# Shaping a nanobody against methylglyoxal synthase

The target was methylglyoxal synthase from *Leptospira interrogans* serogroup Icterohaemorrhagiae serovar Lai.

Target sequence: MKEVSVPAIKRIVLIAHDNRKEDLVNWVKTHREILSKHQLYGTGTTGKLISEETELPVYRFLSGPLGGDQQIGAKIAEGDLDIVIFFWDPLTAQPHDPDVKALLRIAVLYNVPMACNRSTADYMISSPQFTKTYKKILLSYNTKVKKD

Starting nanobody, numbered sequentially along the chain: EVQLLESGGGEVQPGGSLRLSCAASGFTLSKYFVSWYRQAPGKQREWVSTILFDGTTKYAESVKGRFTISRDNAKNTLYLQMSSLRAEDTAVYYCARALDWSEDDPGGDLDVWGQGTLVTVKP

Predicted complex (target, then binder):
């Protein structure tokens, strides 16, 4: 087992299926003050919508159809994302939407907190751990953090 | 008021070096995506380099290995250290801020520009 330090400034990825984008944007607006202290990432369309609606800086991966969820999975595996907020739609067919199972699997493997609905996201952002250095435990090694 | 102010341009011989500065006011530079662009006479504006909010640096292929972007968060100032300068580097250099950035469009939507500083590399 390995302890990995998660910094106080979190790298937070914000993802939503098409019908959940408005709810995610509203959640970001509600928590703008806290979220402005962190580093925000998003998929192409969702990230753009968030930056436009909130004036918060957002790094944009590709859109889901163009491989954005694969980019996110790689960043999680490399230890470069700290929190996943993914408002997925349980009623919509999935071919063009980011893959829920793939992201859940990689987040579980690397012990990355993942909120899939507003209630869970509200609980997470209320935690003291959201704004403090946090130590998480991995069963398998993170290949990225290396001292020269 | 959000403002960017470039300085440090001038004339230089081929192979020479210059350091450009961009002082930011009205916002915290390290929270945003901040870039250098350049525009040669009669040509389109060209992306040169970006520093991301996590400190990661990105470079256009034409300047990679010769230019270094950096920032001083205490002075709220962006820098471009240029070395091995060539005639084709002659341009007005601008710093700019963006609210978003992506790998496939590094010249994204810029919301704040500086006035520019002229760099001339003698033929």
């Amino acid at each position: 087992m390995k302890e990995v330090s998660v910094p106080a400034i979190k790298r937070i990825v914000l993802i939503a299926h098409d019908n959940r984008k408005e709810d995610l944007v509203n959640w970001v607006k509600t928590h703008r003050e806290i979220l402005s202290k962190h580093q925000l990432y998003g998929t192409g369309t969702t990230g753009k919508l968030i930056s436009e609606e909130t004036e918060l800086p957002v790094y944009r991966f590709l859109s889901g159809p163009l491989g954005g969820d694969q980019q996110i999975g790689a960043k999680i595996a490399e230890g470069d994302l700290d929190i996943v907020i993914f408002f997925w739609d349980p009623l919509t067919a999935q071919p063009h939407d980011p893959d829920v199972k793939a992201l859940l699997r990689i987040a579980v493997l690397y012990n990355v907190p993942m909120a899939c609905n507003r209630s869970t996201a509200d609980y997470m952002i209320s935690s003291p751990q959201f704004t403090k250095t946090y130590k998480k435990i991995l069963l398998s090694y993170n290949t990225k953090v290396k001292k020269d | 008021e959000v403002q960017l102010l470039e300085s440090g341009g001038g004339e230089v011989q081929p192979g020479g070096s210059l350091r450009l500065s961009c002082a930011a006011s009205g916002f915290t530079l390290s929270k945003y995506f901040v870039s250098w662009y350049r525009q040669a006479p009669g040509k389109q504006r060209e992306w040169v380099s970006t520093i991301l909010f996590d400190g990661t640096t990105k470079y256009a292929e034409s300047v990679k290995g010769r230019f270094t972007i950096s920032r001083d968060n205490a002075k709220n100032t962006l820098y471009l250290q240029m070395s091995s300068l060539r005639a084709e580097d002659t341009a007005v250099y601008y710093c700019a801020r963006a609210l978003d950035w992506s790998e496939d469009d590094p010249g994204g939507d810029l919301d704040v520009w500086g006035q520019g500083t002229l760099v001339t590399v003698k033929p």

All structures and effects described here were computed, and none was confirmed by experiment.

## CDR2 and the start of CDR3

In round 1, the binder mutations Phe53Trp+Leu99Tyr were predicted to impair binding. In CDR2, Phe53 had rested against target Gln39 and Tyr41, with a backbone hydrogen bond to Gln39. The larger tryptophan spread onto target Leu40 and Pro57 through Tyr59, and bonded to Tyr41 instead. In CDR3, Tyr99 kept leucine's contact with target Glu55 and its backbone bond to Val58. Broader contact brought no benefit, and both mutations were dropped.

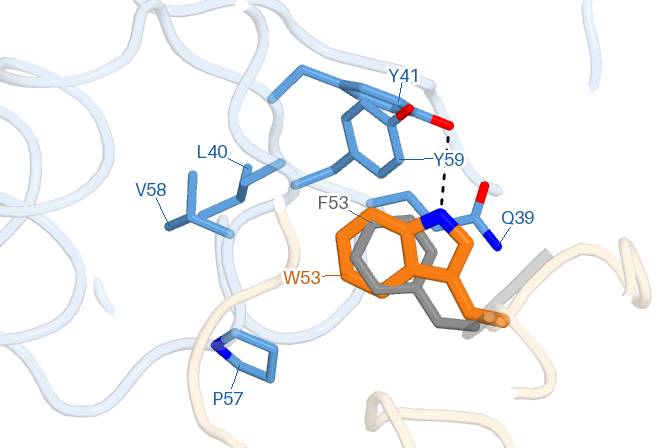
Phe53Trp, with the old side chain gray, the new one orange, and target residues including Gln39, Tyr41 and Tyr59 blue. The close-ups each come from a single predicted structure, whose polar contacts are dashed; a bond that most other predictions lack is treated as absent in the text.

With Asp54Ser+Asp100Leu in round 2, the nanobody was predicted to bind more tightly. CDR2 residue 54 only grazed target Gln39 and Tyr41 in either form. Binder Asp100 had formed salt bridges with target Lys48 and Arg60, whereas leucine lay against both and also reached Ser51 and Val58. Binder Phe53 gained contact with target Tyr59. Lysine and arginine have long hydrocarbon stems, which may suit a nonpolar neighbour better than a carboxylate that must shed water. Both mutations were carried forward.

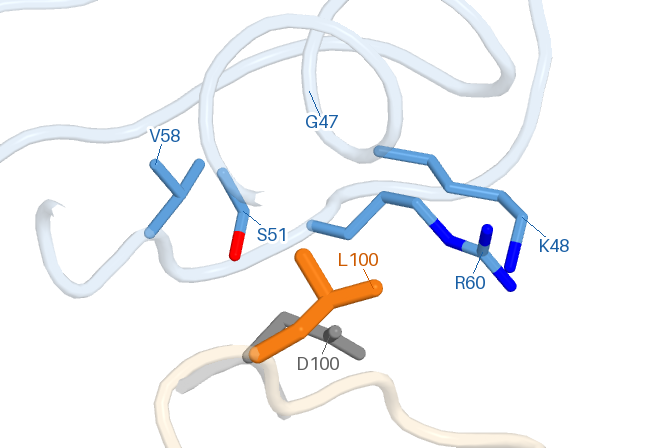
Asp100Leu beside target Lys48, Ser51, Val58 and Arg60.

## Along the target strand from Val58 to Arg60

Round 3 brought Leu99Ser+Glu103Ile, which was predicted to be severely damaging. Binder Leu99 had touched target Glu55 and Pro57 while pairing its backbone with Val58, and Glu103, further along CDR3, had hydrogen-bonded to target Tyr59. The mutant could not be placed reliably on the target, so lost packing and a lost hydrogen bond were only possible causes. Neither mutation was kept.

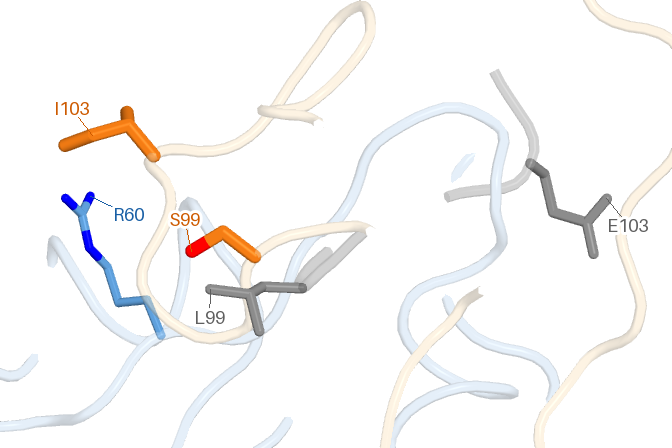
Leu99Ser+Glu103Ile near target Arg60, with the old binder laid onto the new pose.

Phe33Trp+Trp101Phe, in round 4, was predicted to impair binding greatly and was discarded. Phe33 in CDR1 had covered target Pro57, Val58 and Tyr59. Trp101 in CDR3 had leaned on the same tyrosine and made backbone hydrogen bonds with target Val58 and Arg60. No trustworthy arrangement emerged for the mutant. The fit may depend on ring size at one or both positions.

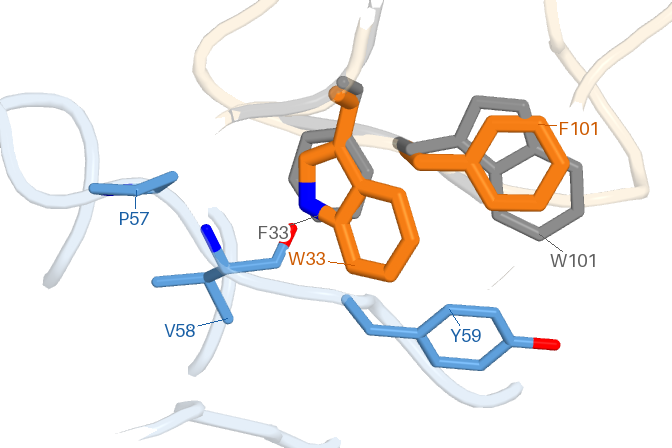
Phe33Trp+Trp101Phe with target Pro57, Val58 and Tyr59.

In round 5, Leu99Trp+Glu103Ile was predicted to be very harmful and was also rejected. It put a bulky ring where leucine had met target Glu55 and Pro57, and removed the glutamate that bonded to target Tyr59. The new contacts were too uncertain to read. Sharing Glu103Ile with round 3 cast suspicion on that mutation, perhaps because a β-branched residue constrains the loop, but it was never tested alone.

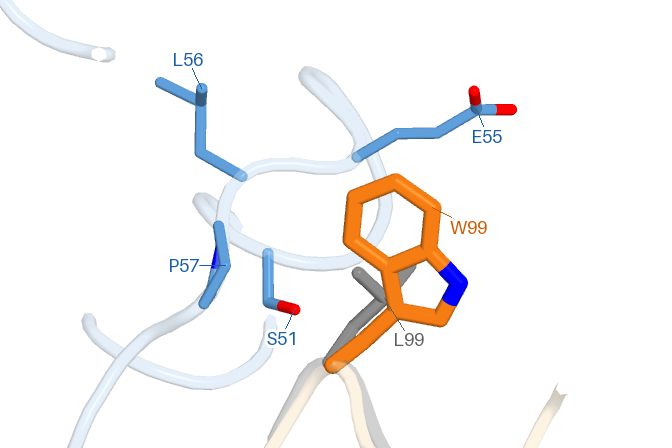
Leu99Trp beside target Ser51, Glu55, Leu56 and Pro57.

## Behind the contact surface

Val34Met+Leu110Ile was predicted to be advantageous in round 6, and both mutations entered the best design so far. Neither binder position, 34 in CDR1 or 110 in CDR3, touched the target consistently before or after. The contacts did not explain the gain, though altered support for the loops was one possibility.

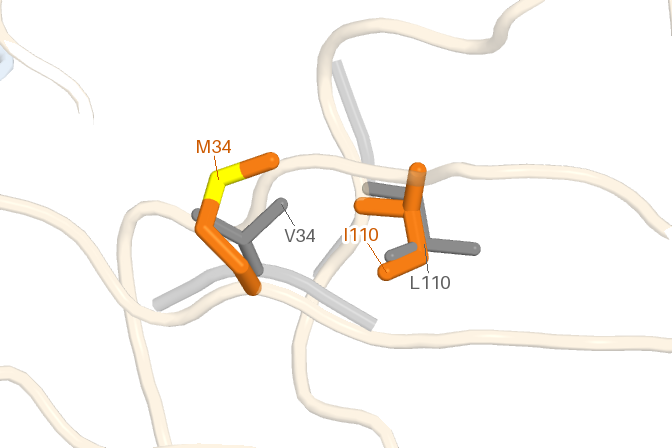
Val34Met+Leu110Ile, with no target residue near enough to draw.

## CDR3 and the helix bearing Lys48 and Ser51

In round 7, Leu99Val+Glu103Phe was predicted to be tolerated, with no real change, so the best design so far stood. Binder Val99 gave up leucine's packing against target Glu55 and Pro57, kept the backbone bond to Val58 and added one to Ser51. Binder Glu103 by now only brushed target Tyr59 and Arg60, and phenylalanine merely skimmed Arg60. Neither original side chain seemed indispensable in this background.

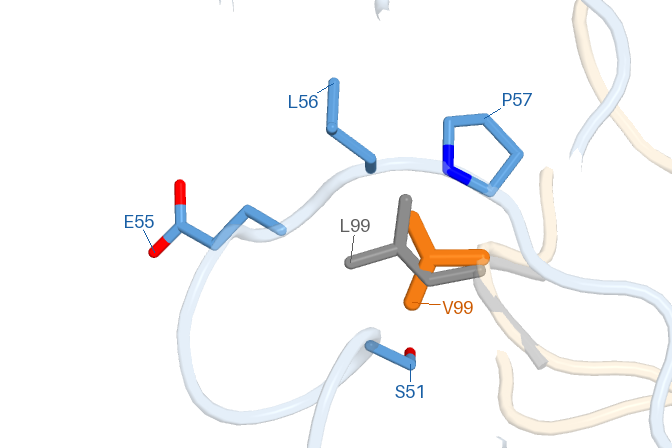
Leu99Val with target Ser51, Glu55, Leu56 and Pro57.

Round 8's Thr57Ile+Leu100Ala was predicted to be harmless, but offered no gain and was not retained. CDR2 residue 57 had no stable target contact in either form. Of leucine's target partners, Ala100 kept only Arg60. Binder Phe53 and Leu99 lost touch with target Tyr59 and Pro57, respectively, while binder Asp109 gained salt bridges to target Lys48 and Arg60. Those bridges may have compensated, or removing aspartate in round 2 may have mattered more than adding leucine's bulk.

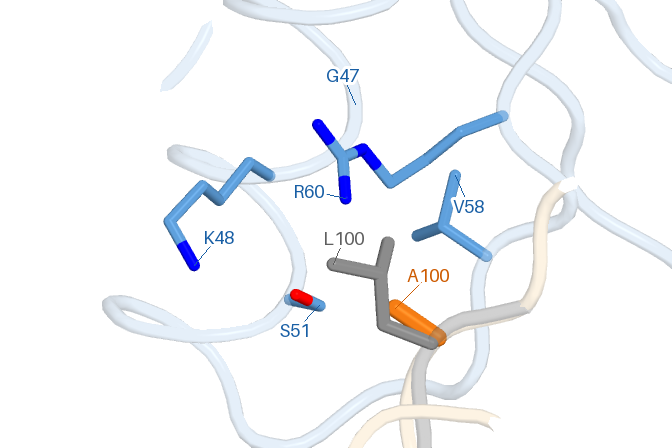
Leu100Ala facing target Lys48, Ser51, Val58 and Arg60.

With Phe33Tyr+Leu100Phe in round 9, the design was predicted to bind far more weakly and was set aside. One mutation added a hydroxyl to the ring lying over target Pro57 through Tyr59. The other put a rigid ring in leucine's place among target Lys48, Ser51, Val58 and Arg60. Either could have crowded the interface, but no dependable complex was obtained to show this.

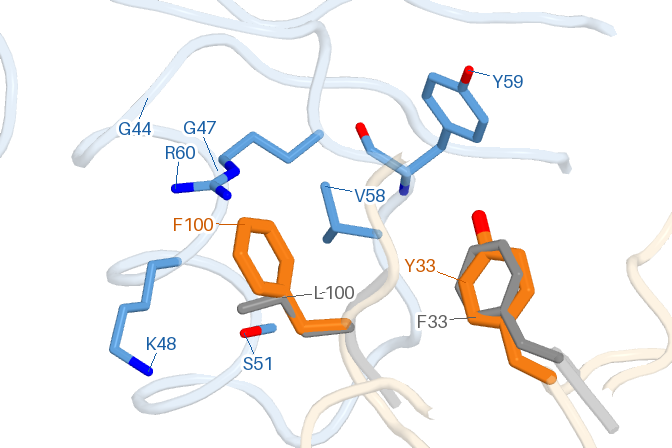
Phe33Tyr+Leu100Phe among target residues including Lys48, Ser51, Val58, Tyr59 and Arg60.

## CDR1 near Lys37 and CDR3 near Tyr59

Lys31Arg+Asp105Asn, in round 10, was predicted to be slightly helpful and was adopted. In CDR1, Lys31 had hardly reached target Ser36 and Pro57, whereas arginine settled against target Lys37. CDR3 residue 105 made no lasting contact either way. Arginine's longer, flatter side chain may have supplied useful packing despite the like charges, although its share of the gain was not isolated.

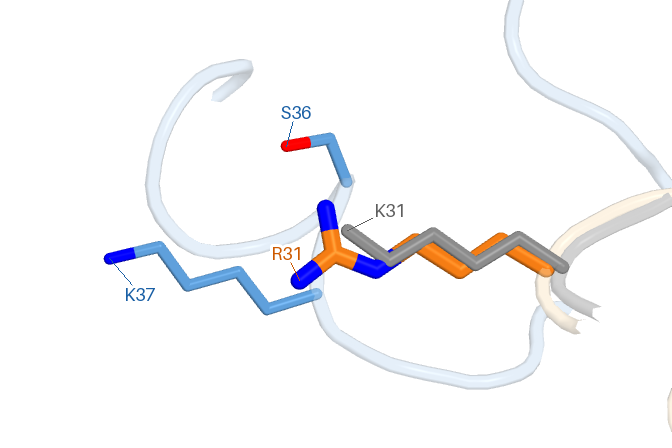
Lys31Arg next to target Ser36 and Lys37.

In round 11, Arg31Lys+Trp101Tyr was predicted to be harmful. Restoring lysine loosened the contact with target Lys37. Binder Tyr101 preserved tryptophan's backbone bonds and its contact with target Tyr59, to which binder Glu103 again hydrogen-bonded. However, binder Leu100 lost target Ser51, and binder Ser102 lost target Arg60. The smaller ring may have seated CDR3 differently, adding to any cost of the reversion. Arg31 and Trp101 stayed.

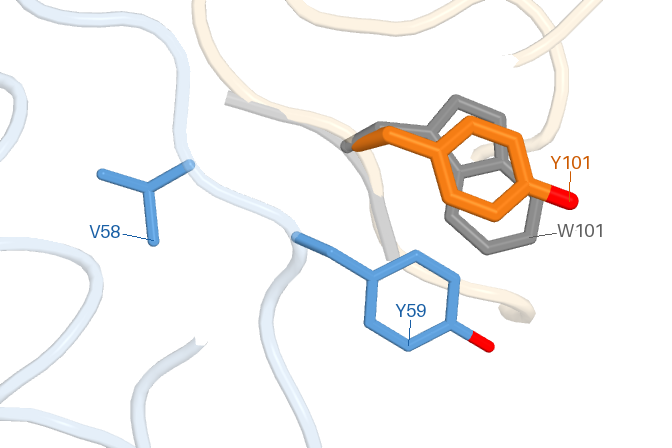
Trp101Tyr against target Val58 and Tyr59.

## The surfaces around Lys48 and Tyr41

Round 12 introduced Leu100Asp+Ile110Phe, and the nanobody was predicted to bind more weakly. Aspartate recovered its salt bridges to target Lys48 and Arg60 but lost leucine's packing against Lys48, Ser51 and Val58. Binder Asp109 also bridged to target Lys48, and binder Arg31 bonded to the backbone of target Lys37. Binder residue 110 still lacked a consistent contact. The result agreed with round 2 in suggesting a nonpolar preference at position 100, though Phe110 could have acted indirectly. Neither mutation survived.

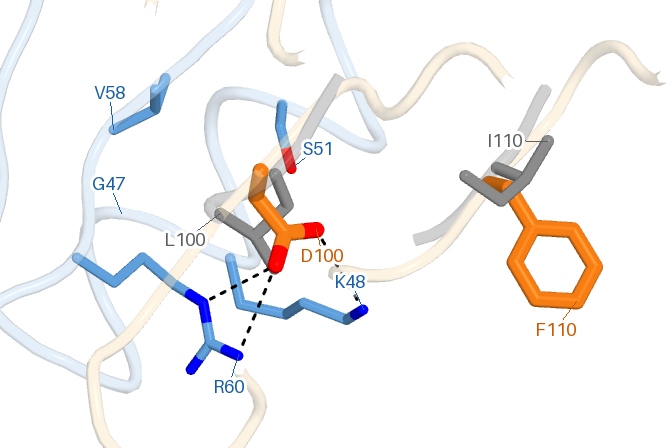
Leu100Asp+Ile110Phe with target Lys48, Ser51, Val58 and Arg60.

Phe53Tyr+Leu100Ile was predicted to impair binding in round 13, leaving the best design so far unchanged. Binder Tyr53 still touched target Gln39 and bonded to the backbone of Leu40, but lost phenylalanine's bond to Gln39 and its packing against Tyr41 and Tyr59. Binder Ile100 kept leucine's partners except target Val58. New hydrogen bonds, from binder Arg31 to target Lys37 and binder Leu99 to target Ser51, apparently did not repay the lost nonpolar contact.

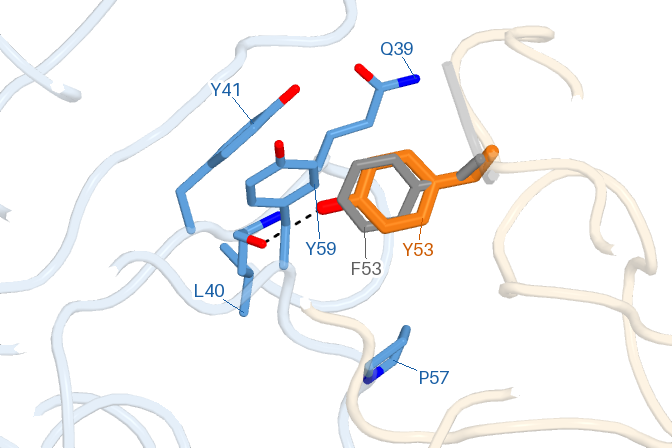
Phe53Tyr near target Gln39, Leu40, Tyr41, Pro57 and Tyr59.

## The margins of CDR1 and CDR2

In round 14, Thr28Ile+Ser30Gly+Thr57Leu was predicted to improve binding slightly, and all three mutations were kept. Positions 28 and 30 in CDR1 and 57 in CDR2 had no persistent target contact before or after, so the contacts offered no explanation.

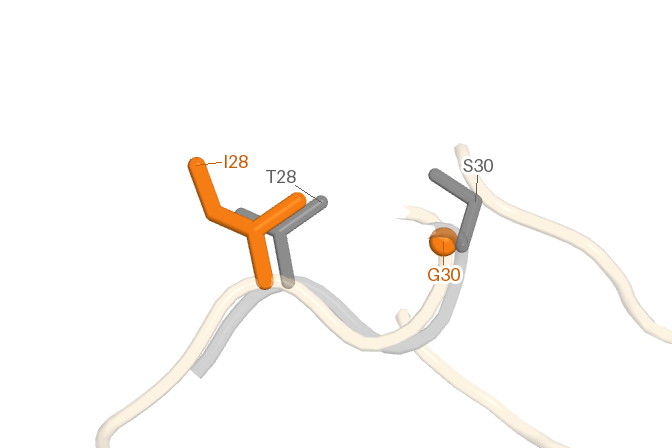
Thr28Ile+Ser30Gly, with no target residue close enough to appear.

## The whole interface

The best design overall carried Thr28Ile+Ser30Gly+Lys31Arg+Val34Met+Asp54Ser+Thr57Leu+Asp100Leu+Asp105Asn+Leu110Ile. It was predicted to bind far more tightly than the starting nanobody, through a confidently modelled interface.

Final sequence: EVQLLESGGGEVQPGGSLRLSCAASGFILGRYFMSWYRQAPGKQREWVSTILFSGTLKYAESVKGRFTISRDNAKNTLYLQMSSLRAEDTAVYYCARALLWSEDNPGGDIDVWGQGTLVTVKP

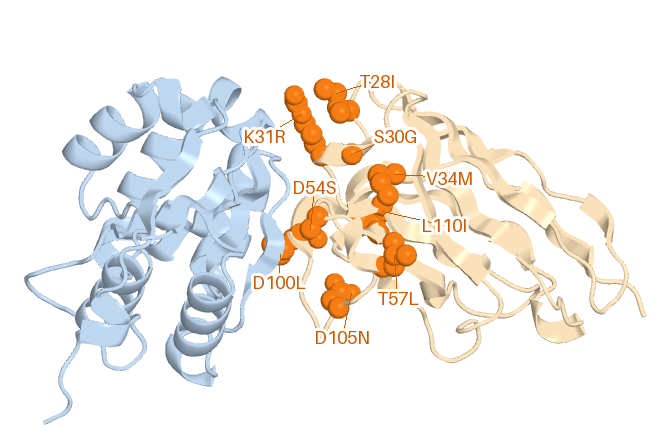
The final complex, with the target pale blue, the binder pale orange and side chains that differ from the start as orange spheres.

The predictions favored a binder that paired its backbone, at positions 99 and 101, with the target strand from Val58 to Arg60 and surrounded it with nonpolar side chains. Binder Phe33, Leu52, Phe53 and Trp101 gathered around target Tyr59, with Phe53 also reaching target Gln39 and Tyr41. Binder Tyr32 lay against target Pro57, Ser102 against target Arg60, and Arg31 against target Lys37. Position 100 favored a modest nonpolar residue, leucine or possibly alanine, despite its positively charged neighbours, and position 99 accepted leucine or valine. Away from the target, Met34 and Ile110 were favored as a pair.

The predictions disfavored designs that replaced Phe33, Phe53 or Trp101 with other aromatics. They also disfavored those with aspartate, isoleucine or phenylalanine at 100, or with Ile103 alongside serine or tryptophan at 99. Each warning came from combined mutations, so none established the effect of a single residue.